# Fitting a minibinder to a PapB/FocB regulator

The site on this Escherichia coli PapB/FocB family fimbrial expression transcriptional regulator posed a mixed chemical problem. Its helices offered greasy side chains to cover, while the loop between them exposed polar backbone groups that are costly to bury without a hydrogen-bond partner. All structures were modelled, and every verdict on binding was a prediction drawn from those models.

Target sequence: MASFEKIDEFDKELFCGEVDEMHFYLLVAVSSIHSKKIILAMKDYLVCGYSRKTVCEMHNVNNGYLSISLARLRRIHYYIKRMIPFYNIDENWGGNGLH

Starting binder, 78 residues: SEEEAEAFVAYMRRRYEEHKARLEADPSPETAAEGMKELFSGLFANSPELSDEHFSEVLGYAKAFVADFIELQARRSQ

Modelled complex:
Amino acid sequence: MASFEKIDEFDKELFCGEVDEMHFYLLVAVSSIHSKKIILAMKDYLVCGYSRKTVCEMHNVNNGYLSISLARLRRIHYYIKRMIPFYNIDENWGGNGLH
Amino acid sequence: SEEEAEAFVAYMRRRYEEHKARLEADPSPETAAEGMKELFSGLFANSPELSDEHFSEVLGYAKAFVADFIELQARRSQ
């Protein structure tokens, strides 16, 4: 028996080297993340496909800090995905429908 | 140098303002993508020469541009 919440939450999360560059920019843009080193490391990891070890060495970033930062970005991504159905529930949003 | 970094920050502010004006005239996804790409690509391409503070300032312009696009879409949806 699979946990729906766990599987759904992490199945479609941001993977190494598979994140579109524009998608990454948007995630950073809506985040509170502003540290230069970690943003560069995350871009090299998520967009460019360099390994965790490589990006930590290249940018002088602790691996634990990278893990925490990726989790923050993935949490933002997850919350955005969970909000999408509220904008597509029906055409009449109690008189405030967006078309 | 510090002078070069400050000049780059000022240049990126002007690029932000120019892209914002283009977006206001044509709030299409294509216009938004062009501005986002220039602002973010310019930031990342020059990041080795930027202090943390200068990086954050230019990043702030790129974030503001995305916020401008979102706001324009909300107004058009009304």

Each trial mutated the binder and was compared with the baseline, the best design up to that point.

## Helix 2 and the hydrophobic face

Trial 1 changed Phe40 to Met and Ser41 to Thr. The phenylalanine had rested on target Tyr25, which the serine only grazed. The predicted verdict was an improved binder, and it became the baseline. Met40 reached target Val28 as well as Tyr25, while Thr41 stayed peripheral. A flexible chain may have fitted better than a ring, though the mutations were not tested separately.

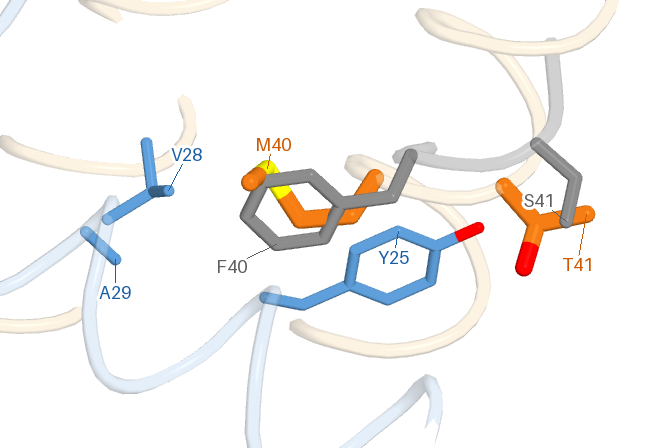
Phe40 to Met and Ser41 to Thr near target Tyr25, Val28 and Ala29, with old side chains gray, new ones orange and target residues blue. Here and below, any dashes link polar atoms that lie close in one sampled model; some don't hold up in repeat predictions, and the text doesn't count them.

Trial 2 combined Met36 to Phe, Met40 to Tyr and Asp52 to Tyr. The methionines had covered target Leu26, Tyr25 and Val28, and the aspartate had brushed target Lys36. Put simply, the variant was predicted to stick far less tightly. No reliable binding mode emerged, so crowding by the rings remained a guess.

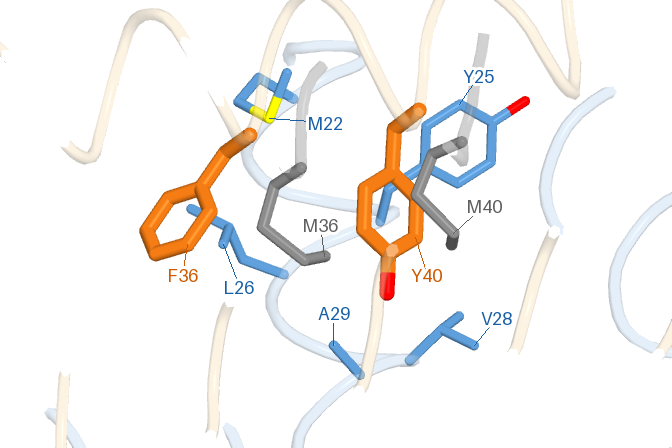
Met36 to Phe and Met40 to Tyr beside target Met22, Tyr25, Leu26 and Val28.

Trial 3 made Ala33 to Val, at a slight contact with target Met22, and Leu50 to Glu, where the binder's backbone hydrogen-bonded to target Lys36. Computed engagement was greatly reduced. Val33 only skimmed target Leu98, and both Glu50 and Ser47 lacked the earlier bonds to Lys36. Binder Pro48 bonded there instead, suggesting that the loop had shifted.

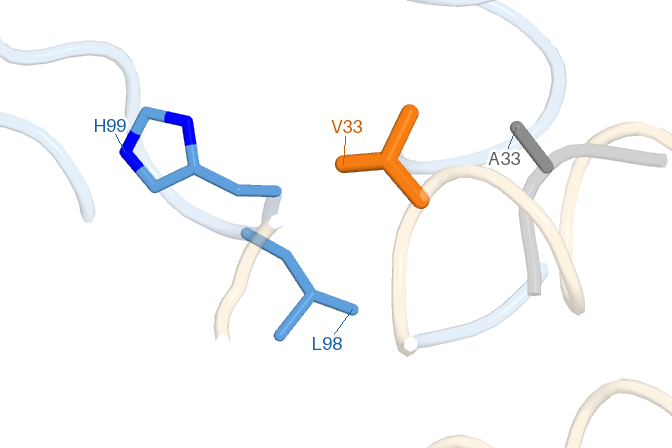
Ala33 to Val near target Leu98 and His99.

## The aromatic patch and helix 3

Trial 4 tested Phe44 to Tyr, Val66 to Ile and Gln73 to Leu. Phe44 had nestled among target Phe24, Tyr25, Ile39, Leu40 and Lys43; Val66 had grazed target Ala29 and Val30; Gln73 had no stable partner. Predicted affinity was lowered. Ile66 packed against Ala29 and Val30 and Leu73 found target Trp93, but Tyr44 lost Phe24. Its hydroxyl may have been unwelcome in that largely nonpolar patch.

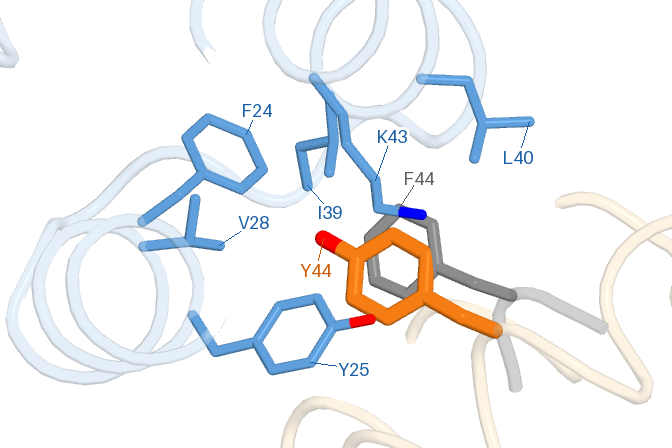
Phe44 to Tyr among target Phe24, Tyr25, Ile39, Leu40 and Lys43.

Trial 5 introduced Ser47 to Lys, Lys63 to Arg and Val66 to Thr. Ser47 had lain against target Leu40, its backbone bonded to target Lys36. Lys63 had touched target Ala29 and bonded to the backbone of target Ser31 and Ile33, with Val66 at the margin. The result was a steep decline in predicted binding. Arg63 added backbone bonds to target Val28 and Ala29, but Lys47 and Thr66 made no lasting contact, and the binder released target His34. Extra hydrogen bonds apparently could not offset those losses.

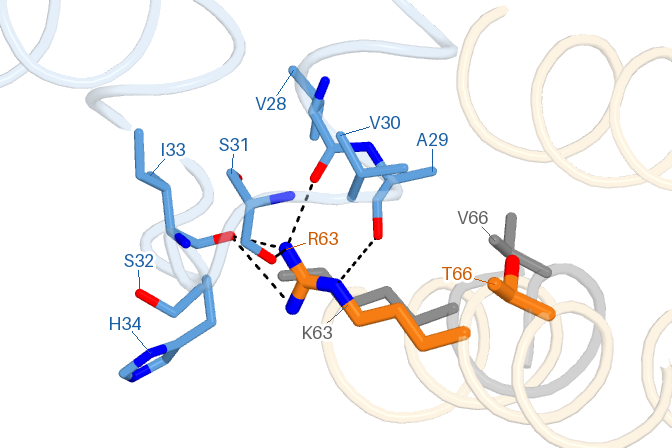
Lys63 to Arg and Val66 to Thr along target Val28 through His34.

Trial 6 changed Ala33 to Met, Lys37 to Arg and Val66 to Leu. The first two had only brushed target Met22, and the valine target Ala29 and Val30. The modelled verdict was an improved binder, and all three mutations entered the baseline. Met33 covered target Met22 and Leu26, Arg37 leaned on Met22, and Leu66 settled on Ala29 and Val30. Together, the longer side chains probably closed gaps at the rim.

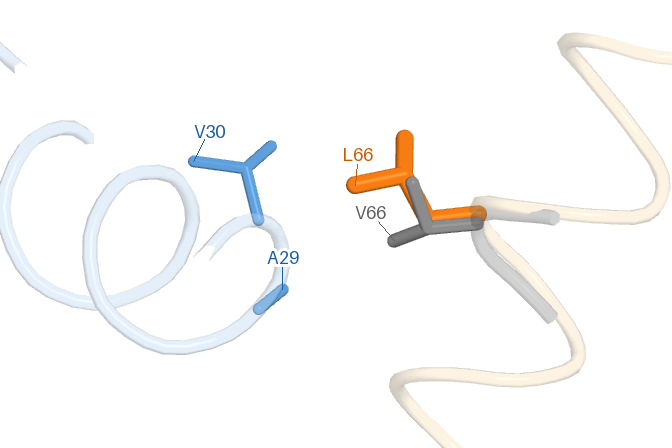
Val66 to Leu opposite target Ala29 and Val30.

Trial 7 paired Ser47 to Thr, beside target Lys36 and Leu40, with Leu59 to Phe, which replaced a side chain lying on target Val28 and His34. The pair was predicted to loosen the binder's grip. Thr47 kept its neighbours but lost the backbone bond. Phe59 left His34 for target Ala29 and Ile39, and binder Lys63 lost its bonds to the target loop. Added bulk may have displaced these polar anchors.

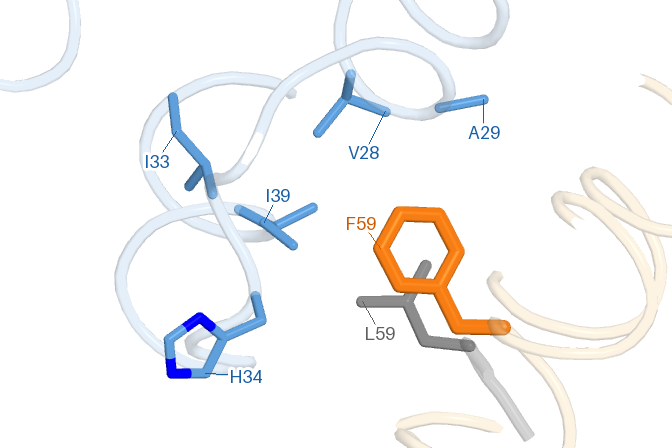
Leu59 to Phe near target Val28, Ala29, His34 and Ile39.

Trial 8 made Met36 to Glu, Phe44 to Met and Lys63 to Asn. The originals had respectively covered target Met22 and Leu26, filled the patch around target Tyr25 and Ile39, and bonded to the target loop. Predicted engagement fell far below the baseline, and the complex could not be modelled with confidence. A charge on greasy surface, a missing ring and a shorter hydrogen-bond donor were all plausible causes.

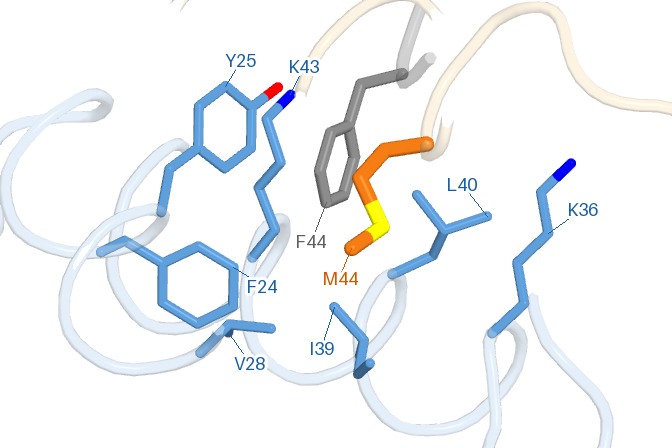
Phe44 to Met near target Phe24, Tyr25, Ile39 and Leu40.

## The rims near target Met22 and His34

Trial 9 tried Met33 to Tyr, Arg37 to Met and Ser56 to Val. Met33 and Arg37 had shared target Met22, the former also reaching target Leu26, while Ser56 skimmed target His34. Computed affinity was sharply lowered. Tyr33 lost Leu26, but both it and Met37 held Met22, and Val56 packed on His34. These modest changes did not explain so large a drop.

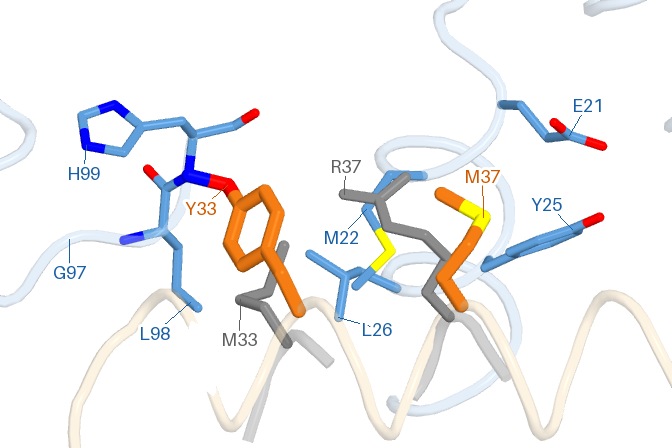
Met33 to Tyr and Arg37 to Met around target Met22, Tyr25 and Leu26.

Trial 10 introduced Ser47 to Ala, Ser56 to Glu and Gln73 to Arg. The serines had sat by target Lys36 and Leu40 and by target His34, respectively; the glutamine had no steady contact. What followed was an improvement in predicted binding, and the variant became the baseline. Ala47 preserved both the backbone bond and the packing, so the hydroxyl seemed dispensable. Glu56 lay against His34, perhaps helped by its length and charge, while Arg73 stayed unengaged.

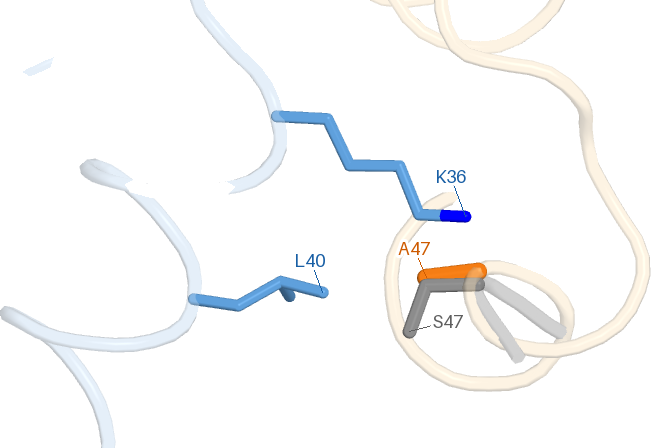
Ser47 to Ala beside target Lys36 and Leu40.

## The target loop and its flanks

Trial 11 changed Phe55 to His, Lys63 to His and Leu66 to Lys. Phe55 had covered target Lys36 and Ile39, Lys63 had bonded to the target loop, and Leu66 had covered target Ala29 and Val30. The predicted verdict was a severely impaired binder, with no dependable placement. Making two greasy contacts polar while shortening the lysine probably removed too much support.

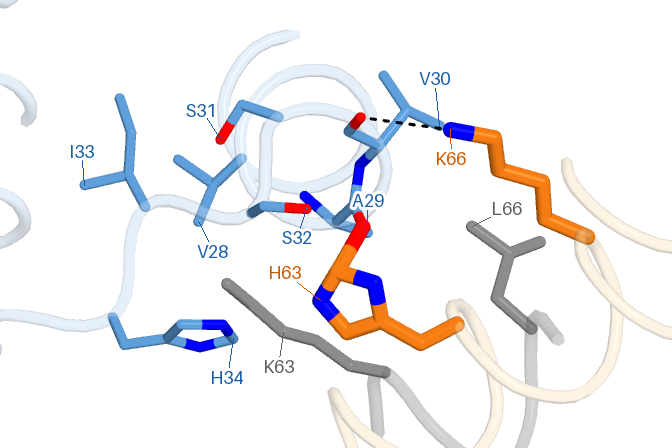
Lys63 to His and Leu66 to Lys facing target Val28 through His34.

Trial 12 combined Ala47 to Leu, next to target Lys36 and Leu40, with Glu56 to Asp, on target His34. This variant was expected to hold on much less tightly. Leu47 still packed but lost the backbone bond, and Asp56 scarcely reached His34. Binder Met40 and Phe44 also lost target Val28 and Phe24, respectively, as though the leucine had wedged helix 2 away.

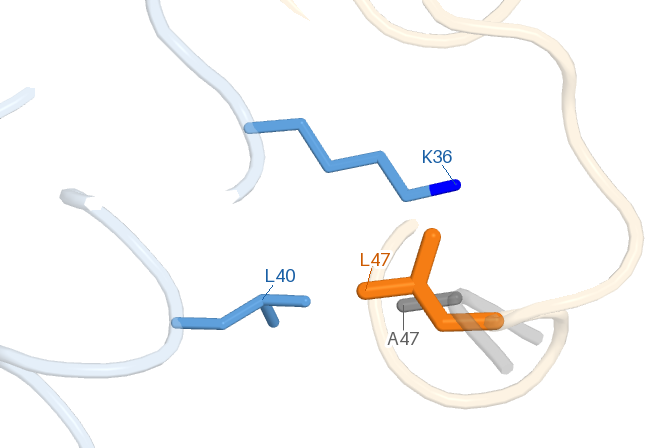
Ala47 to Leu against target Lys36 and Leu40.

## Helix 2 and the binder loop

Trial 13 made Arg37 to Leu, Met40 to Val and Leu50 to Met. These had engaged target Met22, target Tyr25 and Val28, and target Lys36, respectively. Modelled engagement was strongly reduced. Leu37 and Met50 kept the old contacts, but Val40 traded Val28 for Met22, which binder Met33 lost. Valine, short and poorly suited to helices, may have unsettled the packing.

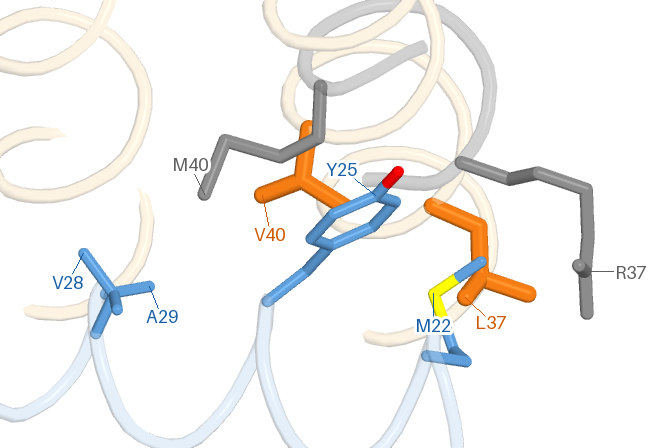
Met40 to Val and Arg37 to Leu near target Met22, Tyr25 and Val28.

Trial 14 tested Arg37 to Pro, Asp52 to Glu and Phe55 to Asp. Arg37 had rested on target Met22, Asp52 had grazed target Lys36, and Phe55 had covered Lys36 and target Ile39. Predicted affinity dropped greatly, and no convincing complex formed. Proline could have disrupted helix 2, and aspartate offered no nonpolar cover for Ile39.

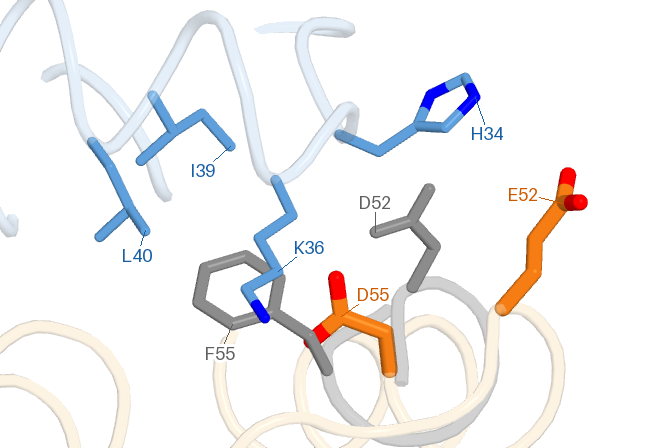
Phe55 to Asp and Asp52 to Glu near target Lys36 and Ile39, with the variant laid onto the earlier design's pose.

Trial 15 introduced Lys20 to Phe, at a helix 1 position without steady target contact, and Met40 to Tyr, over target Tyr25 and Val28. Computed binding declined. Phe20 remained unengaged, Tyr40 exchanged Val28 for target Ala29, and binder Met36 lost target Leu26. The ring at position 40 was the likelier cause, again suggesting a preference for a flexible chain.

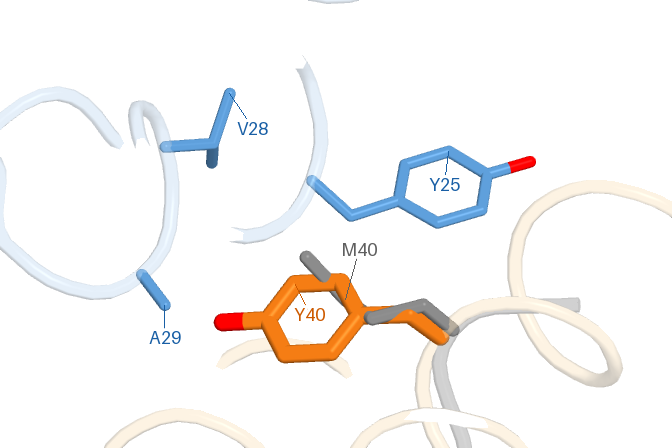
Met40 to Tyr beside target Tyr25, Val28 and Ala29.

Trial 16 changed Arg37 to Met, Ser51 to Gln and Phe55 to Glu. The arginine had touched target Met22, the serine had brushed target Lys36, and the ring had lain across Lys36 and target Ile39. The verdict was a much weaker predicted binder whose position was unresolved. Every polar replacement of Phe55 had now coincided with that result, although none was tested alone.

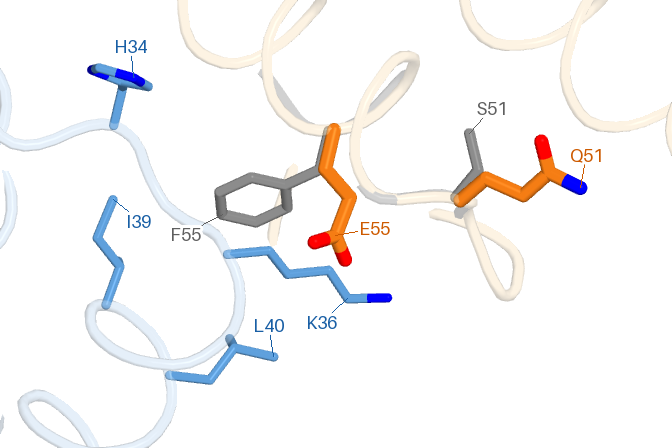
Phe55 to Glu and Ser51 to Gln near target Lys36 and Ile39, with the variant laid onto the earlier design's pose.

Trial 17 paired Leu50 to Tyr, whose backbone had bonded to target Lys36, with Glu56 to Gln, on target His34. The binder was predicted to stick less tightly. Both contacts survived, leaving the decline unexplained; the lost charge or the bulkier loop residue might have contributed.

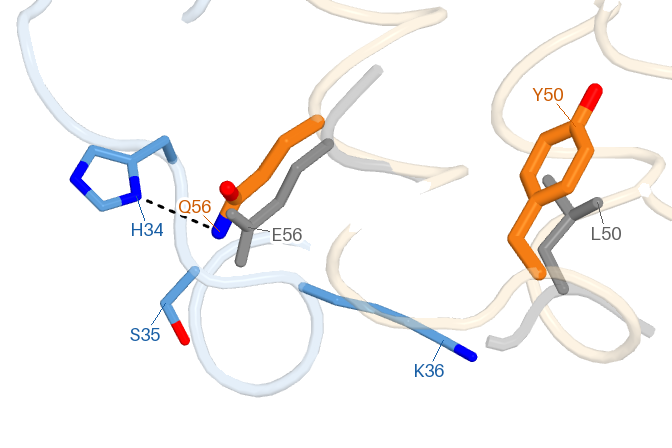
Glu56 to Gln and Leu50 to Tyr by target His34, Ser35 and Lys36.

## What the site favored

The best design came from trial 10 and also carried the mutations of trials 1 and 6. Its interface was modelled confidently, and its predicted binding was far better than the starting binder's.

Final binder: SEEEAEAFVAYMRRRYEEHKARLEADPSPETAMEGMRELMTGLFANAPELSDEHFEEVLGYAKAFLADFIELRARRSQ

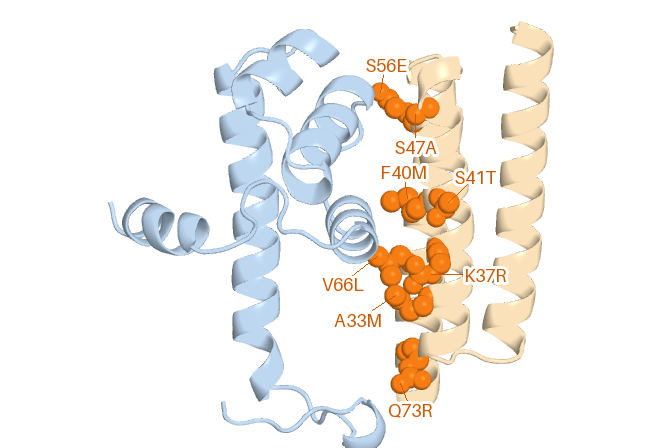
The final complex, with the target pale blue, the binder pale orange and side chains differing from the start as orange spheres.

Because mutations came in groups, preferences at single positions remained inferences. On helix 2, the predictions favored flexible methionines at binder positions 33, 36 and 40 over target Met22, Tyr25, Leu26 and Val28, with Arg37 alongside. They favored Phe44 in the patch between the target's helices, and a small residue at 47, where alanine and serine allowed the backbone bond to target Lys36, as did Leu50 in the loop.

On helix 3, they favored Phe55 over target Ile39, Glu56 and Leu59 against target His34, Lys63 donating hydrogen bonds to the target loop, and Leu66 over target Ala29 and Val30. They disfavored rings at binder positions 33, 36, 40 and 59, anything larger than serine at 47, and polar replacements at 36, 55 and 66. Added contacts brought no predicted gain when the existing packing and backbone bonds were lost along the way.